# A nanobody against a Perkinsus exonuclease domain

The target was a 3'-5' exonuclease domain-containing protein from Perkinsus, possibly just one domain of it.

Target sequence: MSTDTYVGDIHIVDGPDDLYEFCRNILFREPLGLDFEWNREFKGQNNPIALIQVATPTNGVLLFRCRPGEDLHPILRDALTCPNTVKVVCGFDSRDKKKLMESFGIEIPPRSLVDVSKEAQRQGMHKTGLKAICRDLQFNIFKPTYPNFHQWSGRLRKSQIRYAAADAWFPLLIAVEWGLIDIDESVQEQMLDLVDSYATV

Starting nanobody: QVQLQESGGGLVQAGGSLRLSCAVSGITFSKYSMYWYRQAPGKQRELVAIIYPSGSSRYADSAKGRFTISRDNTKNTVYLQMDNLKPEDTAVYYCNAKRLSRNYWGQGTQVTVSS

Predicted complex (target, then binder):
Amino acid sequence: MSTDTYVGDIHIVDGPDDLYEFCRNILFREPLGLDFEWNREFKGQNNPIALIQVATPTNGVLLFRCRPGEDLHPILRDALTCPNTVKVVCGFDSRDKKKLMESFGIEIPPRSLVDVSKEAQRQGMHKTGLKAICRDLQFNIFKPTYPNFHQWSGRLRKSQIRYAAADAWFPLLIAVEWGLIDIDESVQEQMLDLVDSYATV
Amino acid sequence: QVQLQESGGGLVQAGGSLRLSCAVSGITFSKYSMYWYRQAPGKQRELVAIIYPSGSSRYADSAKGRFTISRDNTKNTVYLQMDNLKPEDTAVYYCNAKRLSRNYWGQGTQVTVSS
């Protein structure tokens, strides 16, 4: 059974004061991969964002835990709202915009967004979701077709952590491959090593 | 040593056809996206077609409907079938293999379309 997914460093950021200096030192230096999670909704529910995944090219993926009644981590708020900090996403739509506004009262400046799903559509790809794009490019992402991860606000399983990190990492990798963002060659080599780390001899 | 070797160029009359090939060695070919570019004298190099590892392909507007990119992973070769050629297609055609920082170019093959 293949379990290949993001295998780089993952940092859990738990609360608005956690890893503050680390976040301040890295979140404005590089383009960021971005994704969001909330608890599965049943009829009538409108659940707030419970997790924000932020992938960096050189400093791993940060998973920001978001709890009711807590402010969004101030460094993350600043990075998300900064028009000069590029955020790479896959399939960022009106639902994501609504969740961000309702959860935190923020809007990501549209000019700072790079959406690899929209680029795939522009290229005429038949399927434009993250898994399909990665399959086309042979980036080794494992995602079940029907994930049963429905609870993001409680204890996170190792498998949830790895999948959530992958959801932010691989959009960033795709954007680099397609030249949608400008990343130094040595950084691209590091990212390639992560994606191809299990190549057979 | 990574090597990309184009072939199949030449002189053809307008309305004619050519098939370009690019044989690749020194990489795991099946993991690379393969590109055809062209450059006419005094012009910038421009994209013609892309074929991804999956076999999915994309074309510049100038090539759509006339050119077909394909790949054979068992022969480590990418092809460009060019039909209904026009004098504007006259250029040196370059093969390019790309996977992030790994970016390799062939030497090019001349295509000349006479009116």

The site comprised target helix residues around Gln123, Asp136, Glu177 and Glu189, with loop residues including Gln138, Phe139 and Asp196. Numbering runs sequentially along each chain, without an antibody scheme. All structures and outcomes here were computed, and none was measured in a laboratory.

Each mutant was built on and compared with the incumbent, the best design so far, initially the starting nanobody. Swaps always refer to binder residues.

## p.Ser30Glu/p.Ser56Leu

Predicted binding of p.Ser30Glu/p.Ser56Leu fell far below the incumbent's. The serines had only grazed the target, Ser30 at Gln138 and Ser56 at Asp136. The mutant had no reliable pose, and such faint contacts did not explain why.

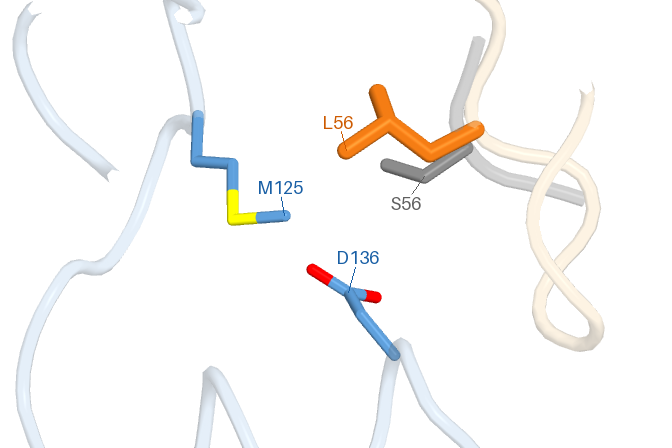
p.Ser56Leu near Met125 and Asp136, with the old side chain gray, the new one orange and target residues blue. In every panel, a dashed line is a polar contact in that particular model; only those that persist from model to model count as bonds in the text.

## p.Lys31Leu/p.Arg99Leu

The expected effect of p.Lys31Leu/p.Arg99Leu on affinity was strongly detrimental. Both original residues had formed salt bridges with target Asp196, which leucine cannot do. No dependable pose emerged, and either swap could have been responsible.

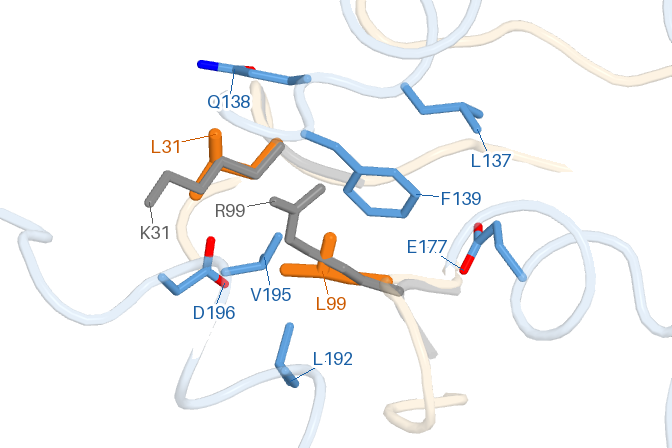
p.Lys31Leu/p.Arg99Leu overlaid on the earlier pose, near target Gln138, Phe139 and Asp196.

## p.Arg99Phe/p.Ser101Asn

Mutant p.Arg99Phe/p.Ser101Asn showed a large loss in modelled affinity and no convincing placement. In CDR3, Arg99 had also hydrogen-bonded to the target backbone at Leu137 and Gln138, while Ser101 bonded to Gln188 and Glu189. Phenylalanine lacks arginine's donors, and asparagine may have crowded the serine's space.

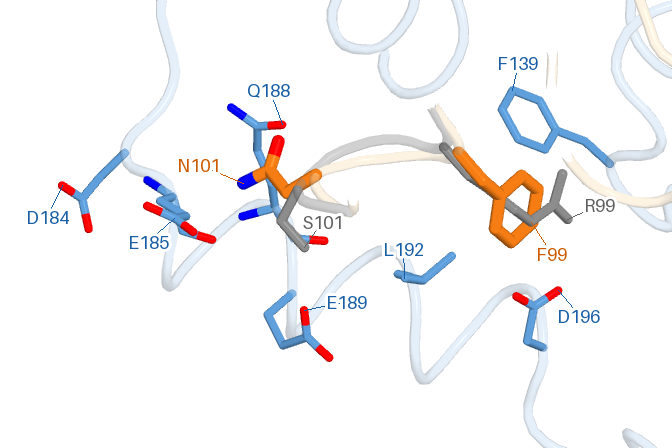
p.Arg99Phe/p.Ser101Asn overlaid on the earlier pose, near target Phe139, Glu189 and Asp196.

## p.Tyr52Met

For p.Tyr52Met, computed binding was far weaker than the incumbent's, with the pose uncertain. Tyr52 in CDR2 had hydrogen-bonded to target Gln123 and Trp178 and rested against Met125, Leu137 and Trp178. Methionine is hydrophobic too, so the ring's shape, its hydroxyl or both probably mattered.

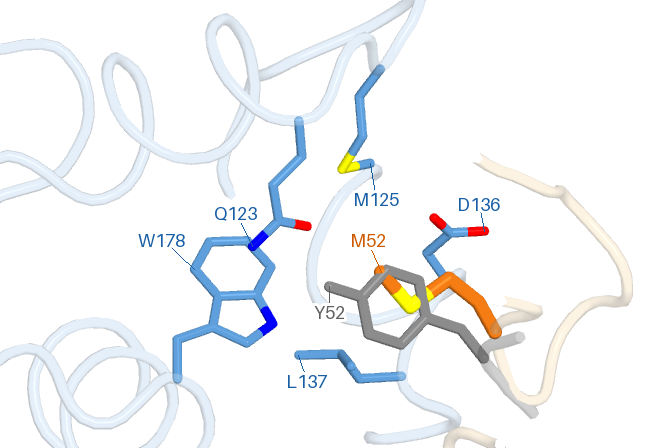
p.Tyr52Met beside target Gln123, Met125, Leu137 and Trp178.

## p.Arg58Asn/p.Ser101Ala

The predicted effect of p.Arg58Asn/p.Ser101Ala was severely unfavorable, leaving no trustworthy pose. Arg58 in CDR2 had leaned on target Gln123. Asparagine shortened that side chain, while alanine removed the Ser101 hydroxyl, the likely partner of target Glu189.

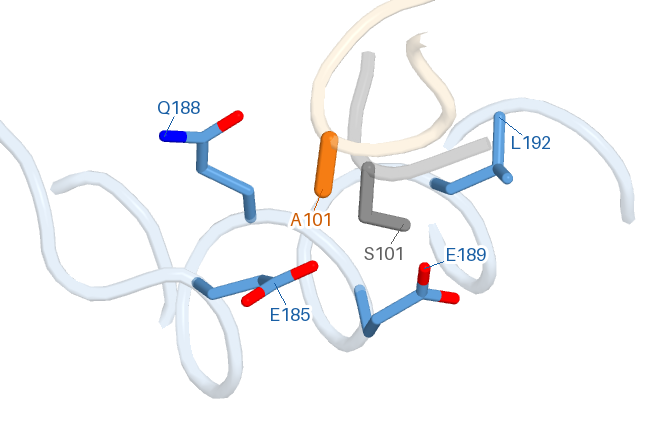
p.Ser101Ala beside target Glu185, Gln188 and Glu189.

## p.Ser33His/p.Ser101Gln

Mutant p.Ser33His/p.Ser101Gln lost much of its predicted affinity and could not be placed reliably. Ser33 in CDR1 had brushed target Leu137 and Glu177. Both swaps added bulk, so crowding at either position was plausible.

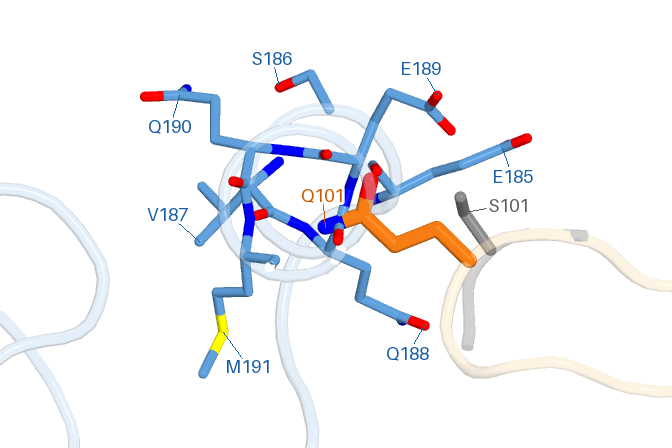
p.Ser101Gln overlaid on the earlier pose, near target Glu185, Gln188 and Glu189.

## p.Ser33Gly/p.Tyr52Ala

Modelled binding of p.Ser33Gly/p.Tyr52Ala dropped far below the incumbent's, again without a settled pose. Alanine removed the ring and hydroxyl that had engaged target Trp178. Given the methionine result, this may have sufficed, although Gly33 could have contributed.

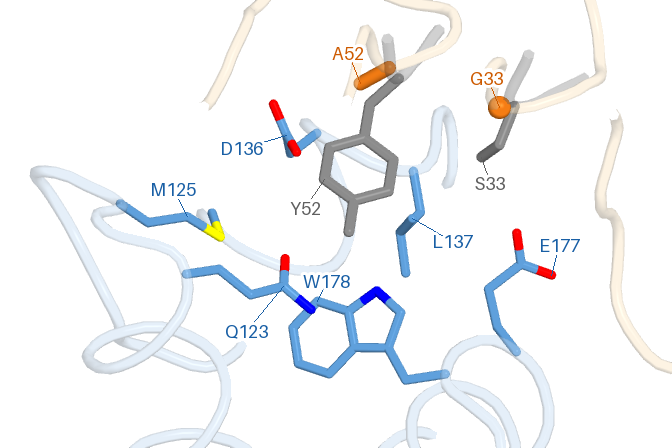
p.Ser33Gly/p.Tyr52Ala near target Gln123, Leu137, Glu177 and Trp178.

## p.Tyr35Ile/p.Leu100Phe

The computed effect of p.Tyr35Ile/p.Leu100Phe on affinity was heavily negative. Ile35 lost the tyrosine's faint touch on target Glu177. Phe100 kept leucine's contacts with target Leu173, Val176, Glu177 and Leu192 and added Phe139, while Ser101 reached Glu185.

However, Tyr52 lost its hydrogen bond to Trp178, and Arg99 lost its bonds to the target backbone. The larger ring may have displaced the binder, though the swaps were not separated.

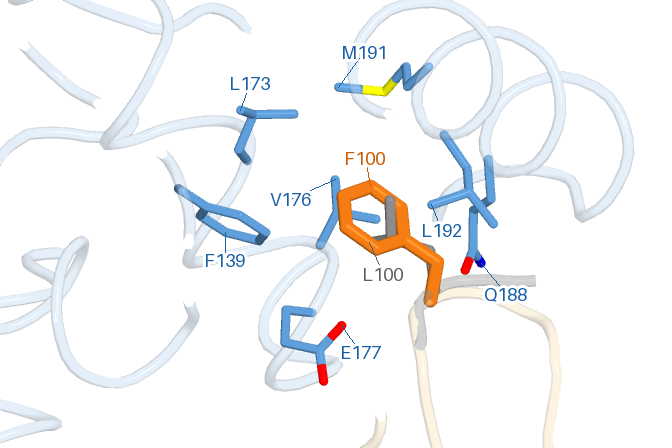
p.Leu100Phe among target Phe139, Leu173, Val176 and Leu192.

## p.Arg99Gln

Mutant p.Arg99Gln suffered a large predicted loss in affinity and had no credible pose. Glutamine can donate hydrogen bonds but is shorter and neutral. Arginine's reach and charge probably let it link the target's Leu137–Gln138 backbone with Asp196 while lying against Phe139 and Leu192.

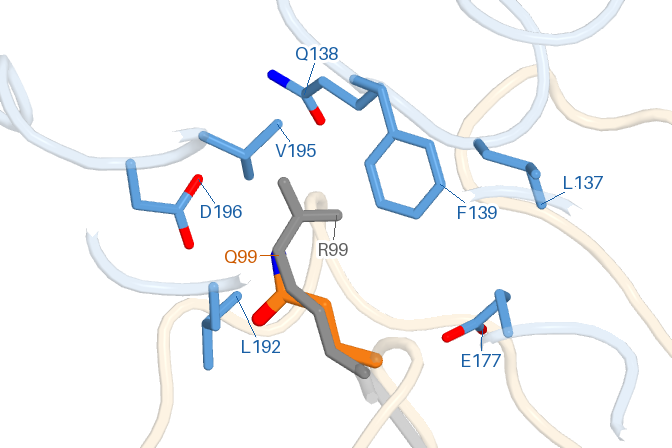
p.Arg99Gln overlaid on the earlier pose, near target Leu137, Gln138 and Asp196.

## p.Thr28Ile/p.Lys31Ile

Predicted binding of p.Thr28Ile/p.Lys31Ile exceeded the incumbent's, and both CDR1 swaps were carried forward. Position 28 made no consistent target contact before or after. Ile31 traded the salt bridge with target Asp196 for packing against Gln138. That bridge thus appeared dispensable, perhaps because Arg99 also paired with Asp196, but neither swap could be credited alone.

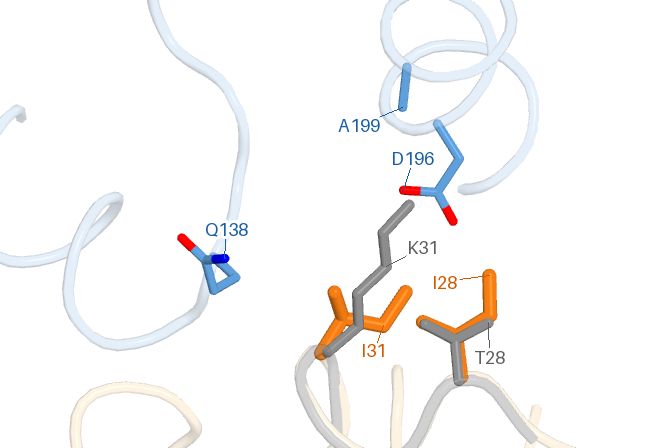
p.Thr28Ile/p.Lys31Ile near target Gln138, Asp196 and Ala199.

## p.Tyr35Val/p.Ser54Asn

The expected effect of p.Tyr35Val/p.Ser54Asn was sharply detrimental, with no dependable pose. Ser54 in CDR2 had hydrogen-bonded to target Asp136 through both backbone and side chain, a close fit that asparagine may have disturbed. Yet both mutants that shrank Tyr35 fared poorly, so that swap was also suspect.

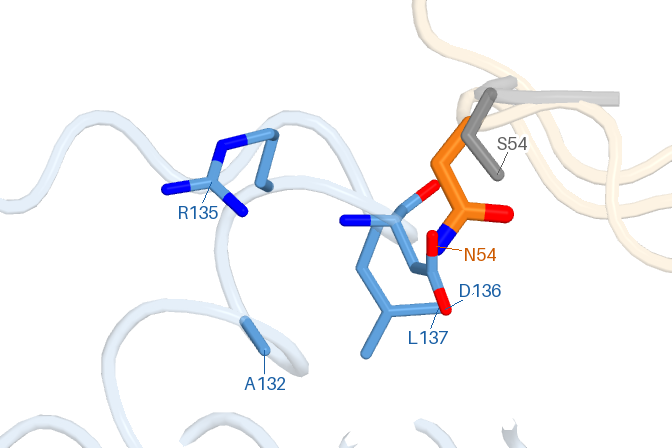
p.Ser54Asn overlaid on the earlier pose, near target Arg135, Asp136 and Leu137.

## p.Arg58Val/p.Ser101Val

Mutant p.Arg58Val/p.Ser101Val showed a steep fall in computed affinity and an unresolved pose. Val58 removed a positive charge near target Arg122, but offered less reach toward Gln123. Val101 had no hydroxyl for Glu189. Every Ser101 replacement had now accompanied a large predicted loss, though always alongside another swap.

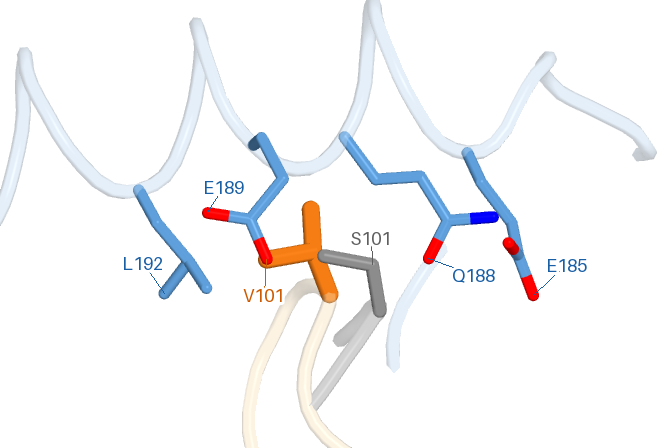
p.Ser101Val beside target Glu185, Gln188 and Glu189.

## p.Tyr52Gly/p.Lys98Arg

For p.Tyr52Gly/p.Lys98Arg, modelled binding was far below the incumbent's, and no firm pose remained. Lys98 in CDR3 had engaged target Glu177 through a salt bridge and a hydrogen bond to its backbone. Arginine preserved the charge, making the missing Tyr52 side chain the likelier, though unproven, cause.

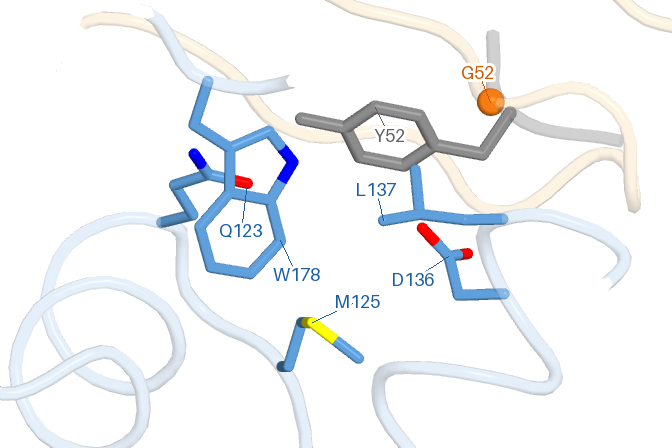
p.Tyr52Gly beside target Gln123, Met125 and Trp178.

## p.Arg58Phe

The predicted effect of p.Arg58Phe on affinity was beneficial, and this mutant became the incumbent. Phenylalanine kept the packing against target Gln123 while removing the like charge near Arg122, probably relieving repulsion. Asparagine and valine had also removed that charge, but were smaller and came with Ser101 swaps.

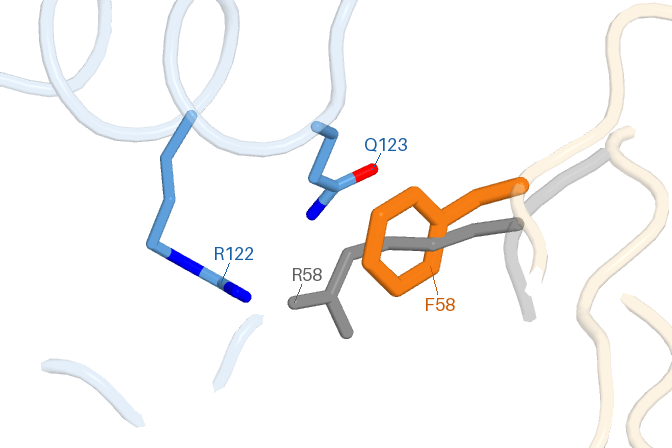
p.Arg58Phe beside target Arg122 and Gln123.

## p.Ile31Gly

Mutant p.Ile31Gly showed a large loss in expected affinity. Glycine scarcely reached target Gln138, where isoleucine had packed, and binder Leu100 lost contact with target Phe139. A substantial side chain here may have steadied the wider interface, and glycine may also have loosened CDR1.

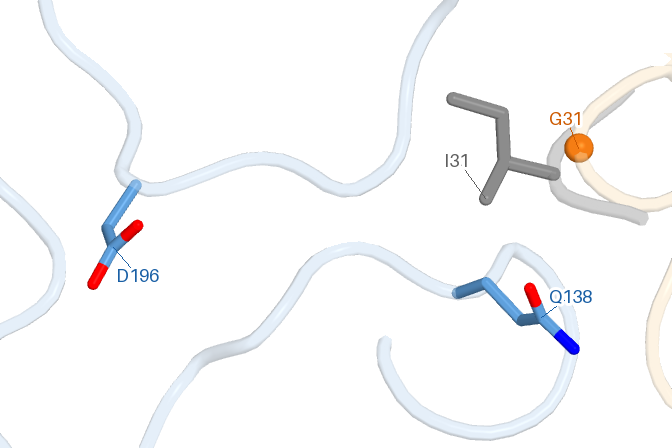
p.Ile31Gly near target Gln138 and Asp196.

## p.Arg102Met

Predicted binding of p.Arg102Met was weaker than the incumbent's. Arg102 in CDR3 had formed a salt bridge with target Glu189 and lain against Leu192, whereas methionine held no lasting contact. Phe58 gained packing against target Arg122, but Ile31 lost Gln138 and Ser101 lost its hydrogen bond to Glu189. The positive charge probably helped secure this loop.

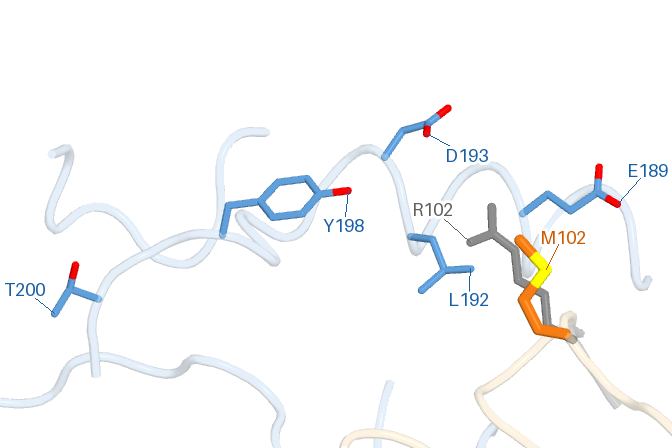
p.Arg102Met near target Glu189 and Leu192.

## The resulting design

The best design overall was p.Thr28Ile/p.Lys31Ile/p.Arg58Phe, predicted to bind far better than the start, with a confidently modelled interface.

Final sequence: QVQLQESGGGLVQAGGSLRLSCAVSGIIFSIYSMYWYRQAPGKQRELVAIIYPSGSSFYADSAKGRFTISRDNTKNTVYLQMDNLKPEDTAVYYCNAKRLSRNYWGQGTQVTVSS

In this model, binder Ile28 rested against target Tyr198 and binder Ser56 hydrogen-bonded to Asp136, while Lys98 kept only its bond to the Glu177 backbone.

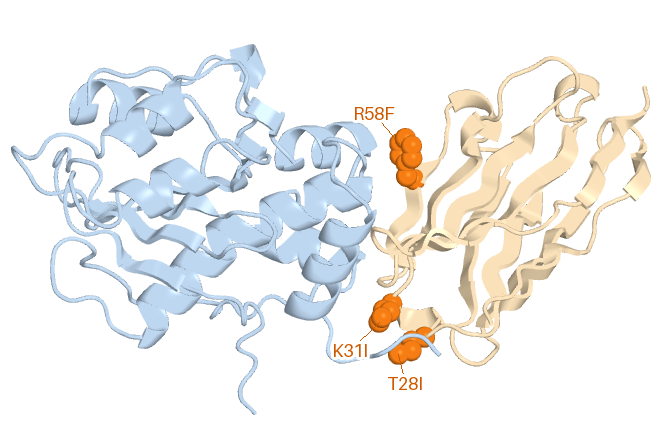
The final complex, with the target pale blue, the binder pale orange and the changed side chains as orange spheres.

## What this target wants

The predictions favored keeping the binder's central contacts. Single swaps supported an aromatic hydrogen-bonding Tyr52 at target Gln123 and Trp178, a long cationic Arg99 at Asp196 and the nearby backbone, and a positive Arg102 at Glu189. Paired swaps suggested, less firmly, keeping small hydroxyl-bearing Ser54 and Ser101 against Asp136 and Glu189, and Leu100 in the hydrophobic patch around Leu173 and Val176.

Around these, the predictions favored a neutral aromatic at binder position 58 and isoleucine at 31, introduced together with Ile28. They disfavored positive charge beside target Arg122, glycine at binder position 31, and neutralizing the arginines that faced the target's acidic residues.